User: The target is an IS116/IS110/IS902 family transposase from Neisseria: MTKYGNRRIRGSLFMAALVAFKNNYFPAFTNRLKKAKKPKMLIIGALMRKILVVAFNLYKTETDFDKTRYQTA

The starting antibody Fv, numbered sequentially along each chain, is: VH: EVQLVQSGAEVKKPGESLKISCKGSGYFFFVATIAWVRQMPGKGLEWMGMIIPVLDAIRYSPSFQGQVTISADKSITTAYLQWSSLKASDTAMYYCARWEGVGDKYIDYWGQGTLVTVSS VL: DIVMTQTPLSSPVTLGQPASISCRSSQSLLDSKGDNKLSWLQQRPGQPPRLLIYKASTRYSGVPDRFSGSGAGTDFTLKISRVEAEDVGVYYCMQELQLPRTFGGGTKVEIK

Structure prediction before any mutation:
Amino acid sequence: MTKYGNRRIRGSLFMAALVAFKNNYFPAFTNRLKKAKKPKMLIIGALMRKILVVAFNLYKTETDFDKTRYQTA
Amino acid sequence: EVQLVQSGAEVKKPGESLKISCKGSGYFFFVATIAWVRQMPGKGLEWMGMIIPVLDAIRYSPSFQGQVTISADKSITTAYLQWSSLKASDTAMYYCARWEGVGDKYIDYWGQGTLVTVSS
Amino acid sequence: DIVMTQTPLSSPVTLGQPASISCRSSQSLLDSKGDNKLSWLQQRPGQPPRLLIYKASTRYSGVPDRFSGSGAGTDFTLKISRVEAEDVGVYYCMQELQLPRTFGGGTKVEIK
Repeated sequence: MTKYGNRRIRGSLFMAALVAFKNNYFPAFTNRLKKAKKPKMLIIGALMRKILVVAFNLYKTETDFDKTRYQTA
Repeated sequence: EVQLVQSGAEVKKPGESLKISCKGSGYFFFVATIAWVRQMPGKGLEWMGMIIPVLDAIRYSPSFQGQVTISADKSITTAYLQWSSLKASDTAMYYCARWEGVGDKYIDYWGQGTLVTVSS
Repeated sequence: DIVMTQTPLSSPVTLGQPASISCRSSQSLLDSKGDNKLSWLQQRPGQPPRLLIYKASTRYSGVPDRFSGSGAGTDFTLKISRVEAEDVGVYYCMQELQLPRTFGGGTKVEIK
């Protein structure tokens, strides 16, 4: 059950990382790793982690604010 | 160039289902937030809810909770707004809008709108 | 929910003259970073809204400098220094401090 939930998020992050790599959405990050001759698969894994951090920071901000608002009603 | 392109106008009867779309391009869809905004005829703007696509994280305004479904298909960079059973009071213009997940989190781009007309 | 109150409801203006729109929120829009989370939108006839001003006073890219925003806390103002024909439309303030985002009732700017 928990593995199933992680699998859905990992799949979404993998798709996101492939898109970010192809379209260079994180140019400073990706270009640094390319200049260091990192394998494509390692760059994709690094992009997955970076995208996850960005996404959770956004989610946390909206979730924490929502909880406070509803609790004070 | 950032673009949000919405599906075409709809004419429906009460009780019918409907799913309208908002296709984003020119930005990293997965971590931008997509919001839906209603504008009833001759009225102002109402925020309905939002989605963060990479997480499928959805938040609704209390006024719209249980009334609509927000979703996204990340493979085609498209967000959706959906009714299972339309009412005449759902007649309105519907906009999608977005903001990026970093920095100030302000809505910066809007779709062209989708006019939904529900009449018996 | 944060209630946003706009005045006036209608602002007929002679071409080339200034227009001023007021927005008041039911609570402070100041966030923990010290930014006032207030945006101004323009909706021209038959068009979607577009962003003019964010963080109360920051002009969005491509917005003419005749548009300016000011204010803090609960009281905000949008000014158009010299109204042009293309400025006809409805202007909304919107708070971006919390969910749900909420909008003012709108101010119609028109040429008299």

Expert: Every structure and binding outcome here is a computational prediction, and none is measured.

User: What do H:F28V and H:K105F do together?

Expert: Heavy-chain H:F28 nestles among the target's A16, V19, A20, Y25, F26 and I51, while H:K105 lies against L58 and T61 (target residues carry no prefix). This candidate is a much poorer predicted binder than the start. It cannot be placed reliably on the target. Valine may underfill the hydrophobic pocket, but either substitution could be responsible.

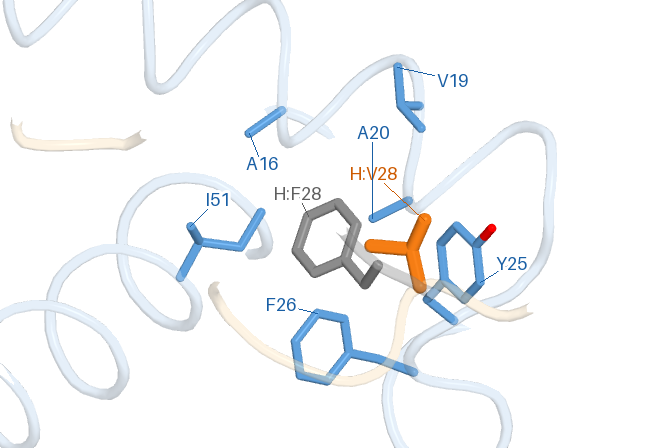
H:F28V is laid onto the earlier pose, with the old side chain gray, the new one orange, and target A16, V19, A20, Y25, F26 and I51 blue. Only one of the repeated predictions is pictured each time, with dashes for its possible hydrogen bonds; the discussion ignores those that don't recur across predictions.

User: What about H:F30L with H:K105G?

Expert: H:F30 covers M15, A16 and V19 on a target helix, and H:K105 meets L58 and T61. The pair is predicted to weaken binding greatly, so the start remains the running best. No dependable binding arrangement emerges. Losing the aromatic ring could matter, as could loosening CDR-H3 with glycine.

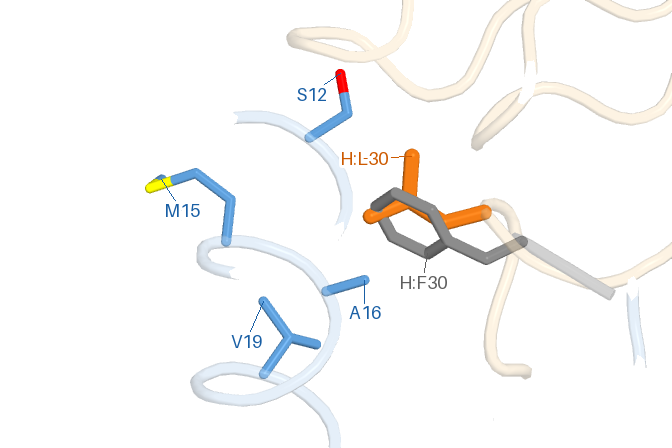
H:F30L is shown with target S12, M15, A16 and V19.

User: How does H:V102R fare?

Expert: H:V102, in CDR-H3, rests against V54. The predicted effect is positive, and this candidate becomes the running best. Arginine hydrogen-bonds to the backbone of Y25 and leans on F26. Its length and polar tip probably let it engage a target loop beyond valine's reach.

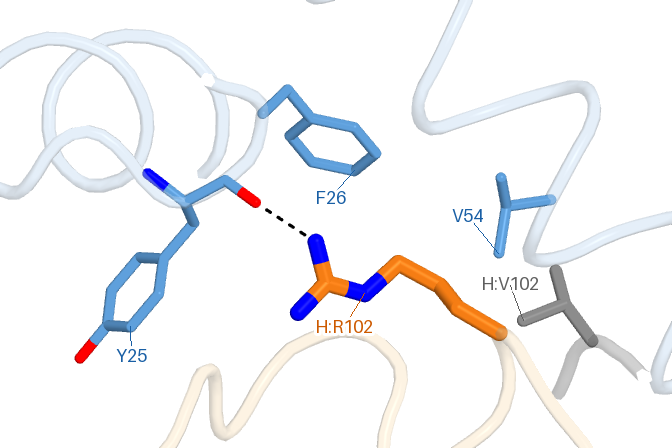
H:V102R appears beside target Y25, F26 and V54.

User: What happens on adding H:A32S and H:K105P?

Expert: H:A32, in CDR-H1, has no persistent target contact, and H:K105 now touches only L58. The candidate is a better predicted binder, so both substitutions join the running best. Serine grazes L58 and proline grazes E62, while H:V31 gains contact with A55 and H:R59 with T63. Such light touches at the substituted sites suggest a change in loop shape, though neither substitution can be credited alone.

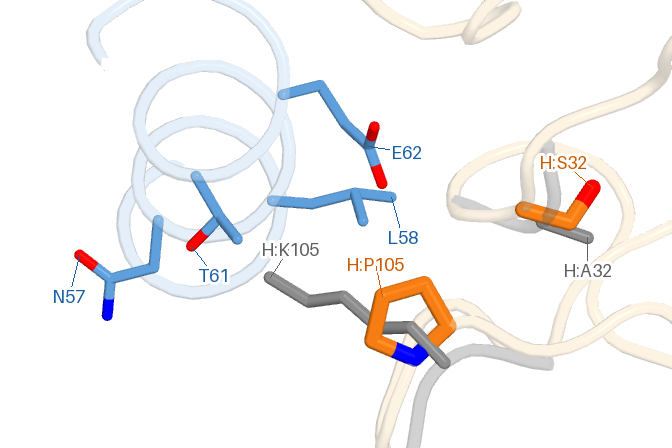
H:K105P and H:A32S are shown with target N57, L58, T61 and E62.

User: And H:F30S with the light-chain substitution L:D31N?

Expert: H:F30 still covers M15, A16 and V19, whereas L:D31, in CDR-L1, has no regular partner. Binding is predicted to weaken, and neither is kept. Serine only brushes A16, and asparagine finds no lasting contact. H:R102 gains packing against Y25, but H:V31 loses A55 and framework H:K74 loses S12. Uncovering the helix's hydrophobic face is the likely cost.

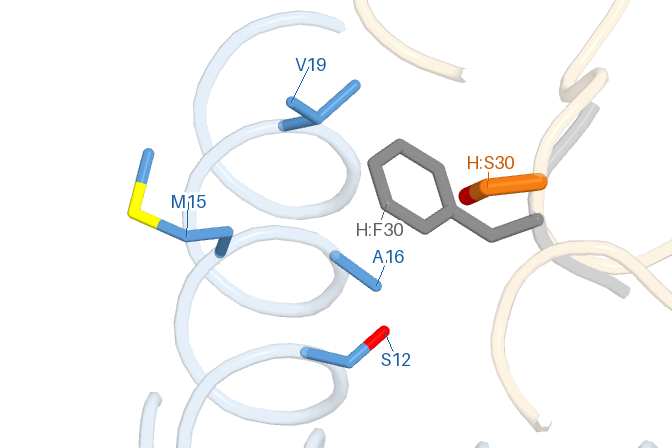
H:F30S is drawn with target S12, M15, A16 and V19.

User: What comes of H:D108N and L:L97W?

Expert: Neither H:D108 in CDR-H3 nor L:L97 in CDR-L3 consistently touches the target. Together the substitutions are predicted to strengthen binding greatly, giving a new running best. Tryptophan only skims F65 and asparagine has no stable contact, but CDR-H3 changes partners. H:R102 leaves Y25 and F26 to hydrogen-bond with the T61 backbone, H:G101 bonds to E62 through its own backbone, and H:E100 meets L58. L:L99 loses E62. The benefit may come from this rearrangement, with each substitution's share unknown.

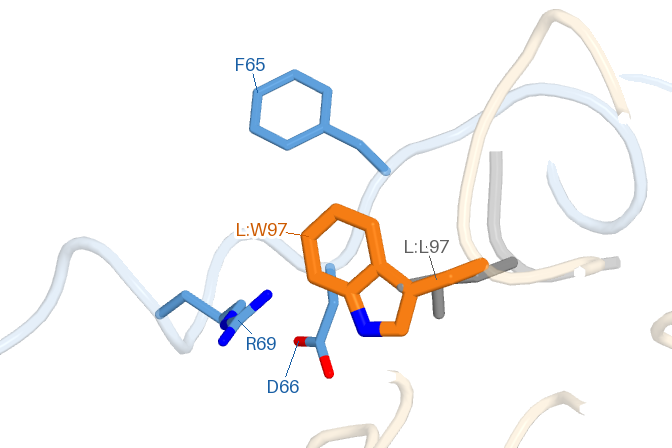
L:L97W is shown with target F65, D66 and R69, the old binder laid onto the new pose.

User: What does H:F28L do alone?

Expert: H:F28 occupies the pocket formed by A16, V19, A20, Y25, F26 and I51. The predicted effect is negative, so phenylalanine stays. Leucine keeps those neighbours except A16, while H:Y27 loses its backbone hydrogen bond to Y25 and H:K74 loses S12. Hydrophobicity alone seems insufficient here, and the ring's size and flat shape probably matter too.

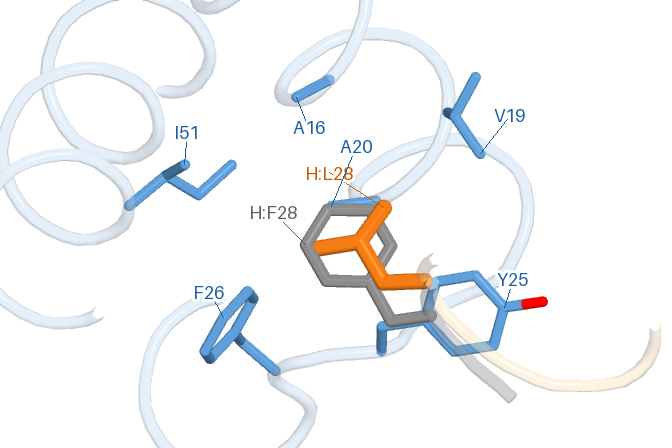
H:F28L appears among target A16, V19, A20, Y25, F26 and I51.

User: How about H:T33N with L:S28G?

Expert: H:T33, in CDR-H1, lightly touches L58 and E62, and L:S28, in CDR-L1, has no sustained contact. Predicted binding is essentially unchanged, and the running best stands. Asparagine lies against E62 and hydrogen-bonds to it, while glycine remains unengaged. However, L:R101 loses its bond to the E62 backbone and H:K74 loses S12, so the gains and losses may cancel.

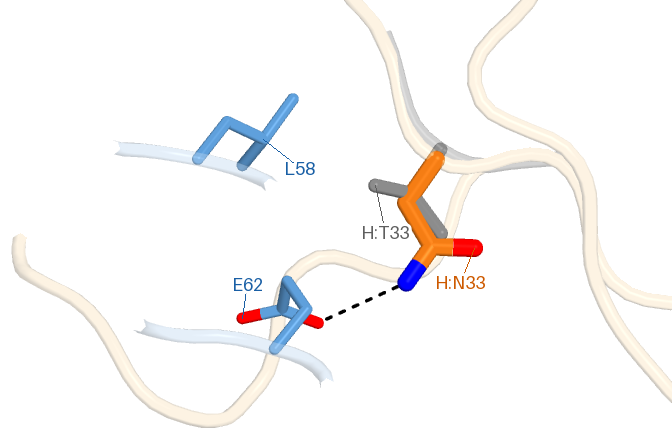
H:T33N is shown with target L58 and E62.

User: What is the effect of H:V31Y?

Expert: H:V31, in CDR-H1, sits against the helical residues V54 and A55. This candidate is a far poorer predicted binder and is set aside. Tyrosine touches V54 and F26 but not A55. H:M50 gains E62, and L:W97 and L:L99 form backbone hydrogen bonds to K67 and D64. Against that, H:Y27 loses its bond to Y25, H:G101 its bond to E62, and H:E100 its contact with L58. The bulky ring probably displaces nearby loops from a spot sized for valine.

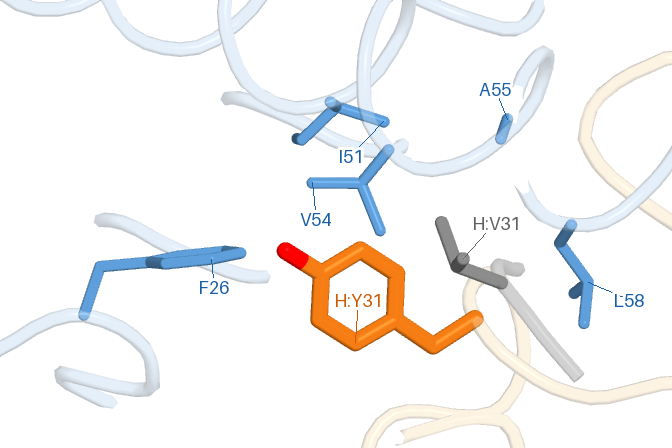
H:V31Y is drawn with target F26, I51, V54, A55 and L58.

User: And H:R59K?

Expert: H:R59, in CDR-H2, hydrogen-bonds to target Y59 and rests on T63. The predicted effect is neutral, so arginine remains. Lysine touches both residues without the hydrogen bond. L:L99 gains a backbone bond to D64, while H:R102 and L:R101 lose their bonds to the T61 and E62 backbones. Either long, basic side chain appears to serve here.

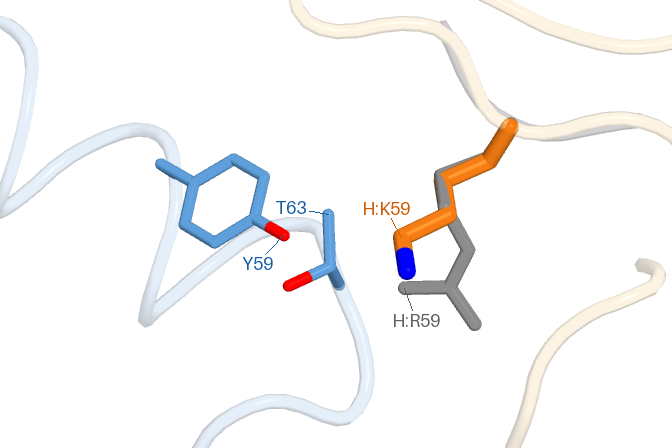
H:R59K appears beside target Y59 and T63.

User: What if H:F28Y and H:F30S come together?

Expert: H:F28 fills its pocket between A16, V19, A20, Y25, F26 and I51, with H:F30 alongside on M15, A16 and V19. The pair is predicted to weaken binding sharply and is dropped. Tyrosine hydrogen-bonds to the A16 backbone and keeps A20, Y25 and F26, but loses V19 and I51. Serine merely grazes A16. H:V31 also loses V54, and CDR-H3 loses contacts with L58 and E62. The earlier H:F30S candidate suffers less, which hints that a hydroxyl suits this pocket poorly, although the backgrounds differ.

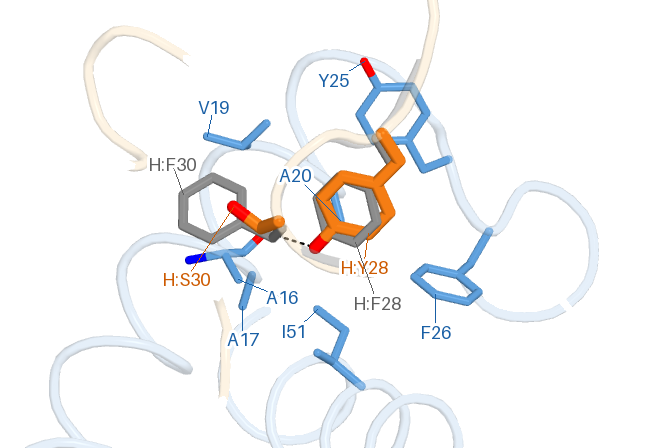
H:F28Y and H:F30S are shown with target A16, A17, V19, A20, Y25, F26 and I51.

User: How does L:S32R compare?

Expert: L:S32, in CDR-L1, hydrogen-bonds to D66 through both backbone and side chain. The candidate is about as good a predicted binder as the running best, which stays. Arginine replaces those bonds with a salt bridge to D66, apparently an even exchange.

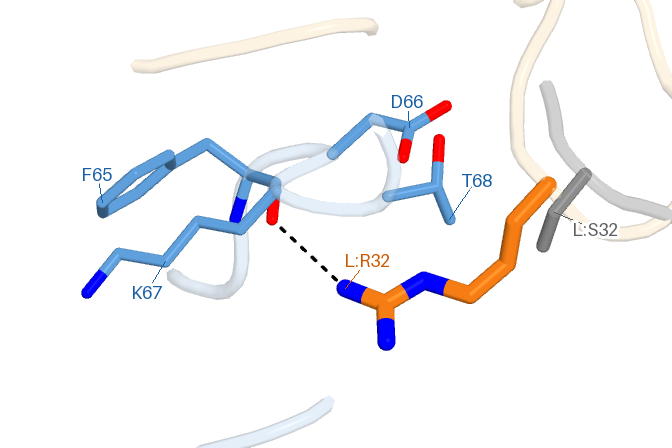
L:S32R is drawn with target F65, D66, K67 and T68.

User: What about H:T33I and H:D56Y?

Expert: H:T33 brushes L58 and E62, and H:D56, in CDR-H2, forms a salt bridge with R8. The predicted effect is strongly negative, and neither is carried forward. Isoleucine presses against L58 and E62, and tyrosine against R8 and S12, but the salt bridge is gone. H:R102 also loses its hold on E62, and H:K74 loses S12. The missing charge pair or crowding near E62 could each explain the result.

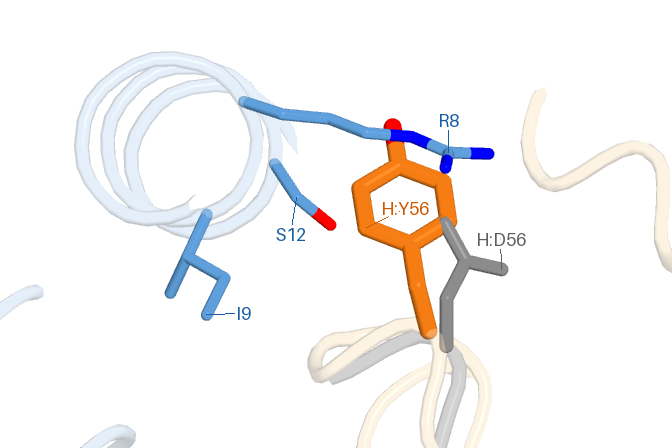
H:D56Y appears with target R8, I9 and S12.

User: What happens with H:F28W and L:L99I?

Expert: H:F28 contacts A16, V19, A20, Y25, F26 and I51, and L:L99, in CDR-L3, touches T63. This is a much poorer predicted binder, leaving the running best in place. The antibody shifts on the target, tryptophan has no lasting contact, and isoleucine makes a backbone hydrogen bond to D64. H:Y27 trades its bond to Y25 for packing and H:L55 gains Y59, while H:F30 loses M15 and H:R102 stops resting on E62. Tryptophan is probably too large for the pocket, though its effect is not isolated.

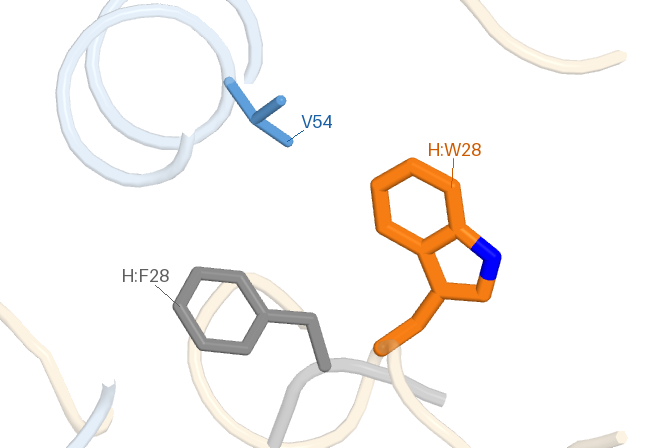
H:F28W is shown with target V54, the old binder laid onto the new pose.

User: And H:D104G with L:W97I?

Expert: H:D104, in CDR-H3, has no consistent partner, and L:W97 just reaches F65. These substitutions are predicted to weaken binding and are not kept. Glycine remains unengaged and isoleucine skims D64. H:T33 gains packing and a hydrogen bond with E62, but H:R102 loses both there, and H:E100 leaves L58. Either the smaller light-chain residue or the flexible glycine may unsettle CDR-H3.

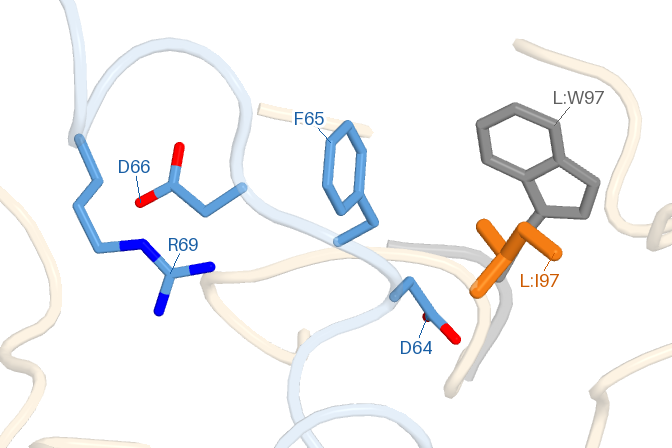
L:W97I is drawn with target D64, F65, D66 and R69.

User: What do L:L30D and L:D31R do?

Expert: In CDR-L1, L:L30 makes no regular contact and L:D31 now grazes D66. Predicted binding hardly changes, so the running best holds. Arginine forms a salt bridge with D64, while the new aspartate finds no stable partner. A peripheral charge pair may add little because water competes for both charges.

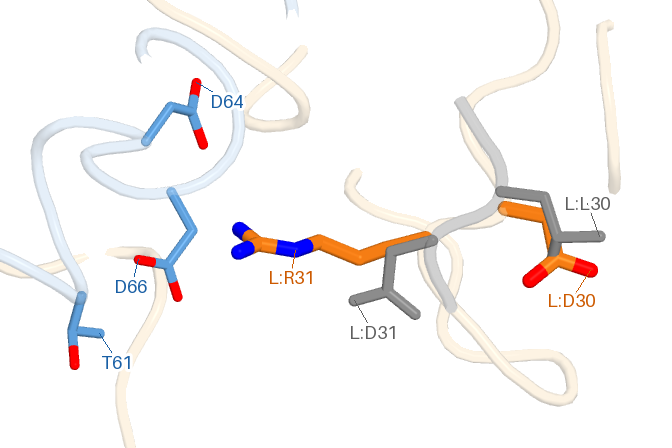
L:D31R and L:L30D appear with target T61, D64 and D66.

User: Which candidate is best overall?

Expert: It is the one carrying H:A32S, H:V102R, H:K105P, H:D108N and L:L97W, a far better predicted binder than the start, with a confidently modelled interface.

Its sequence is: VH: EVQLVQSGAEVKKPGESLKISCKGSGYFFFVSTIAWVRQMPGKGLEWMGMIIPVLDAIRYSPSFQGQVTISADKSITTAYLQWSSLKASDTAMYYCARWEGRGDPYINYWGQGTLVTVSS VL: DIVMTQTPLSSPVTLGQPASISCRSSQSLLDSKGDNKLSWLQQRPGQPPRLLIYKASTRYSGVPDRFSGSGAGTDFTLKISRVEAEDVGVYYCMQEWQLPRTFGGGTKVEIK

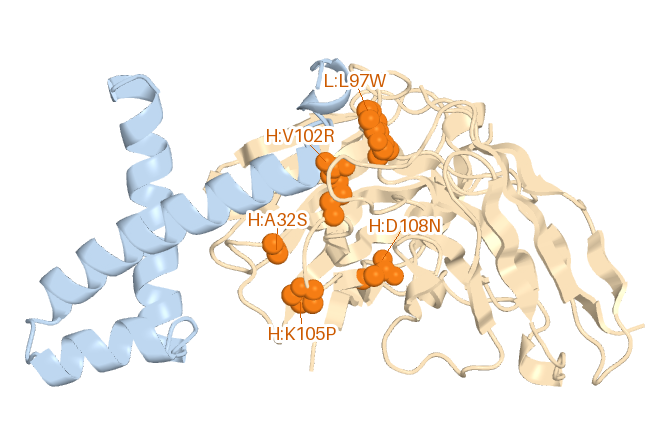
The whole final complex shows the target in pale blue, the binder in pale orange, and side chains that differ from the start as orange spheres.

User: What does this target want from a binder?

Expert: The predictions favor closely fitted hydrophobic side chains against its helices: phenylalanine at H:28 in the pocket, phenylalanine at H:30 over M15, A16 and V19, and compact valine at H:31 against V54 and A55. H:I52, H:V54 and H:L55 extend that surface, though no candidate varies them.

Around this core, they favor polar partners: acidic H:D56 facing R8, a long basic residue at H:59, and H:G101, H:R102 and L:R101 engaging the stretch from T61 to D64. The pairs H:S32 with H:P105, and H:N108 with L:W97, seem to help indirectly through loop shape.

New CDR-L1 salt bridges bring no clear predicted gain. The predictions argue against leucine at H:28 and tyrosine at H:31. Less certainly, because the substitutions come in pairs, they also disfavor valine, tyrosine or tryptophan at H:28, smaller residues at H:30, and changes that break the R8 salt bridge or pull CDR-H3 away from L58 and E62.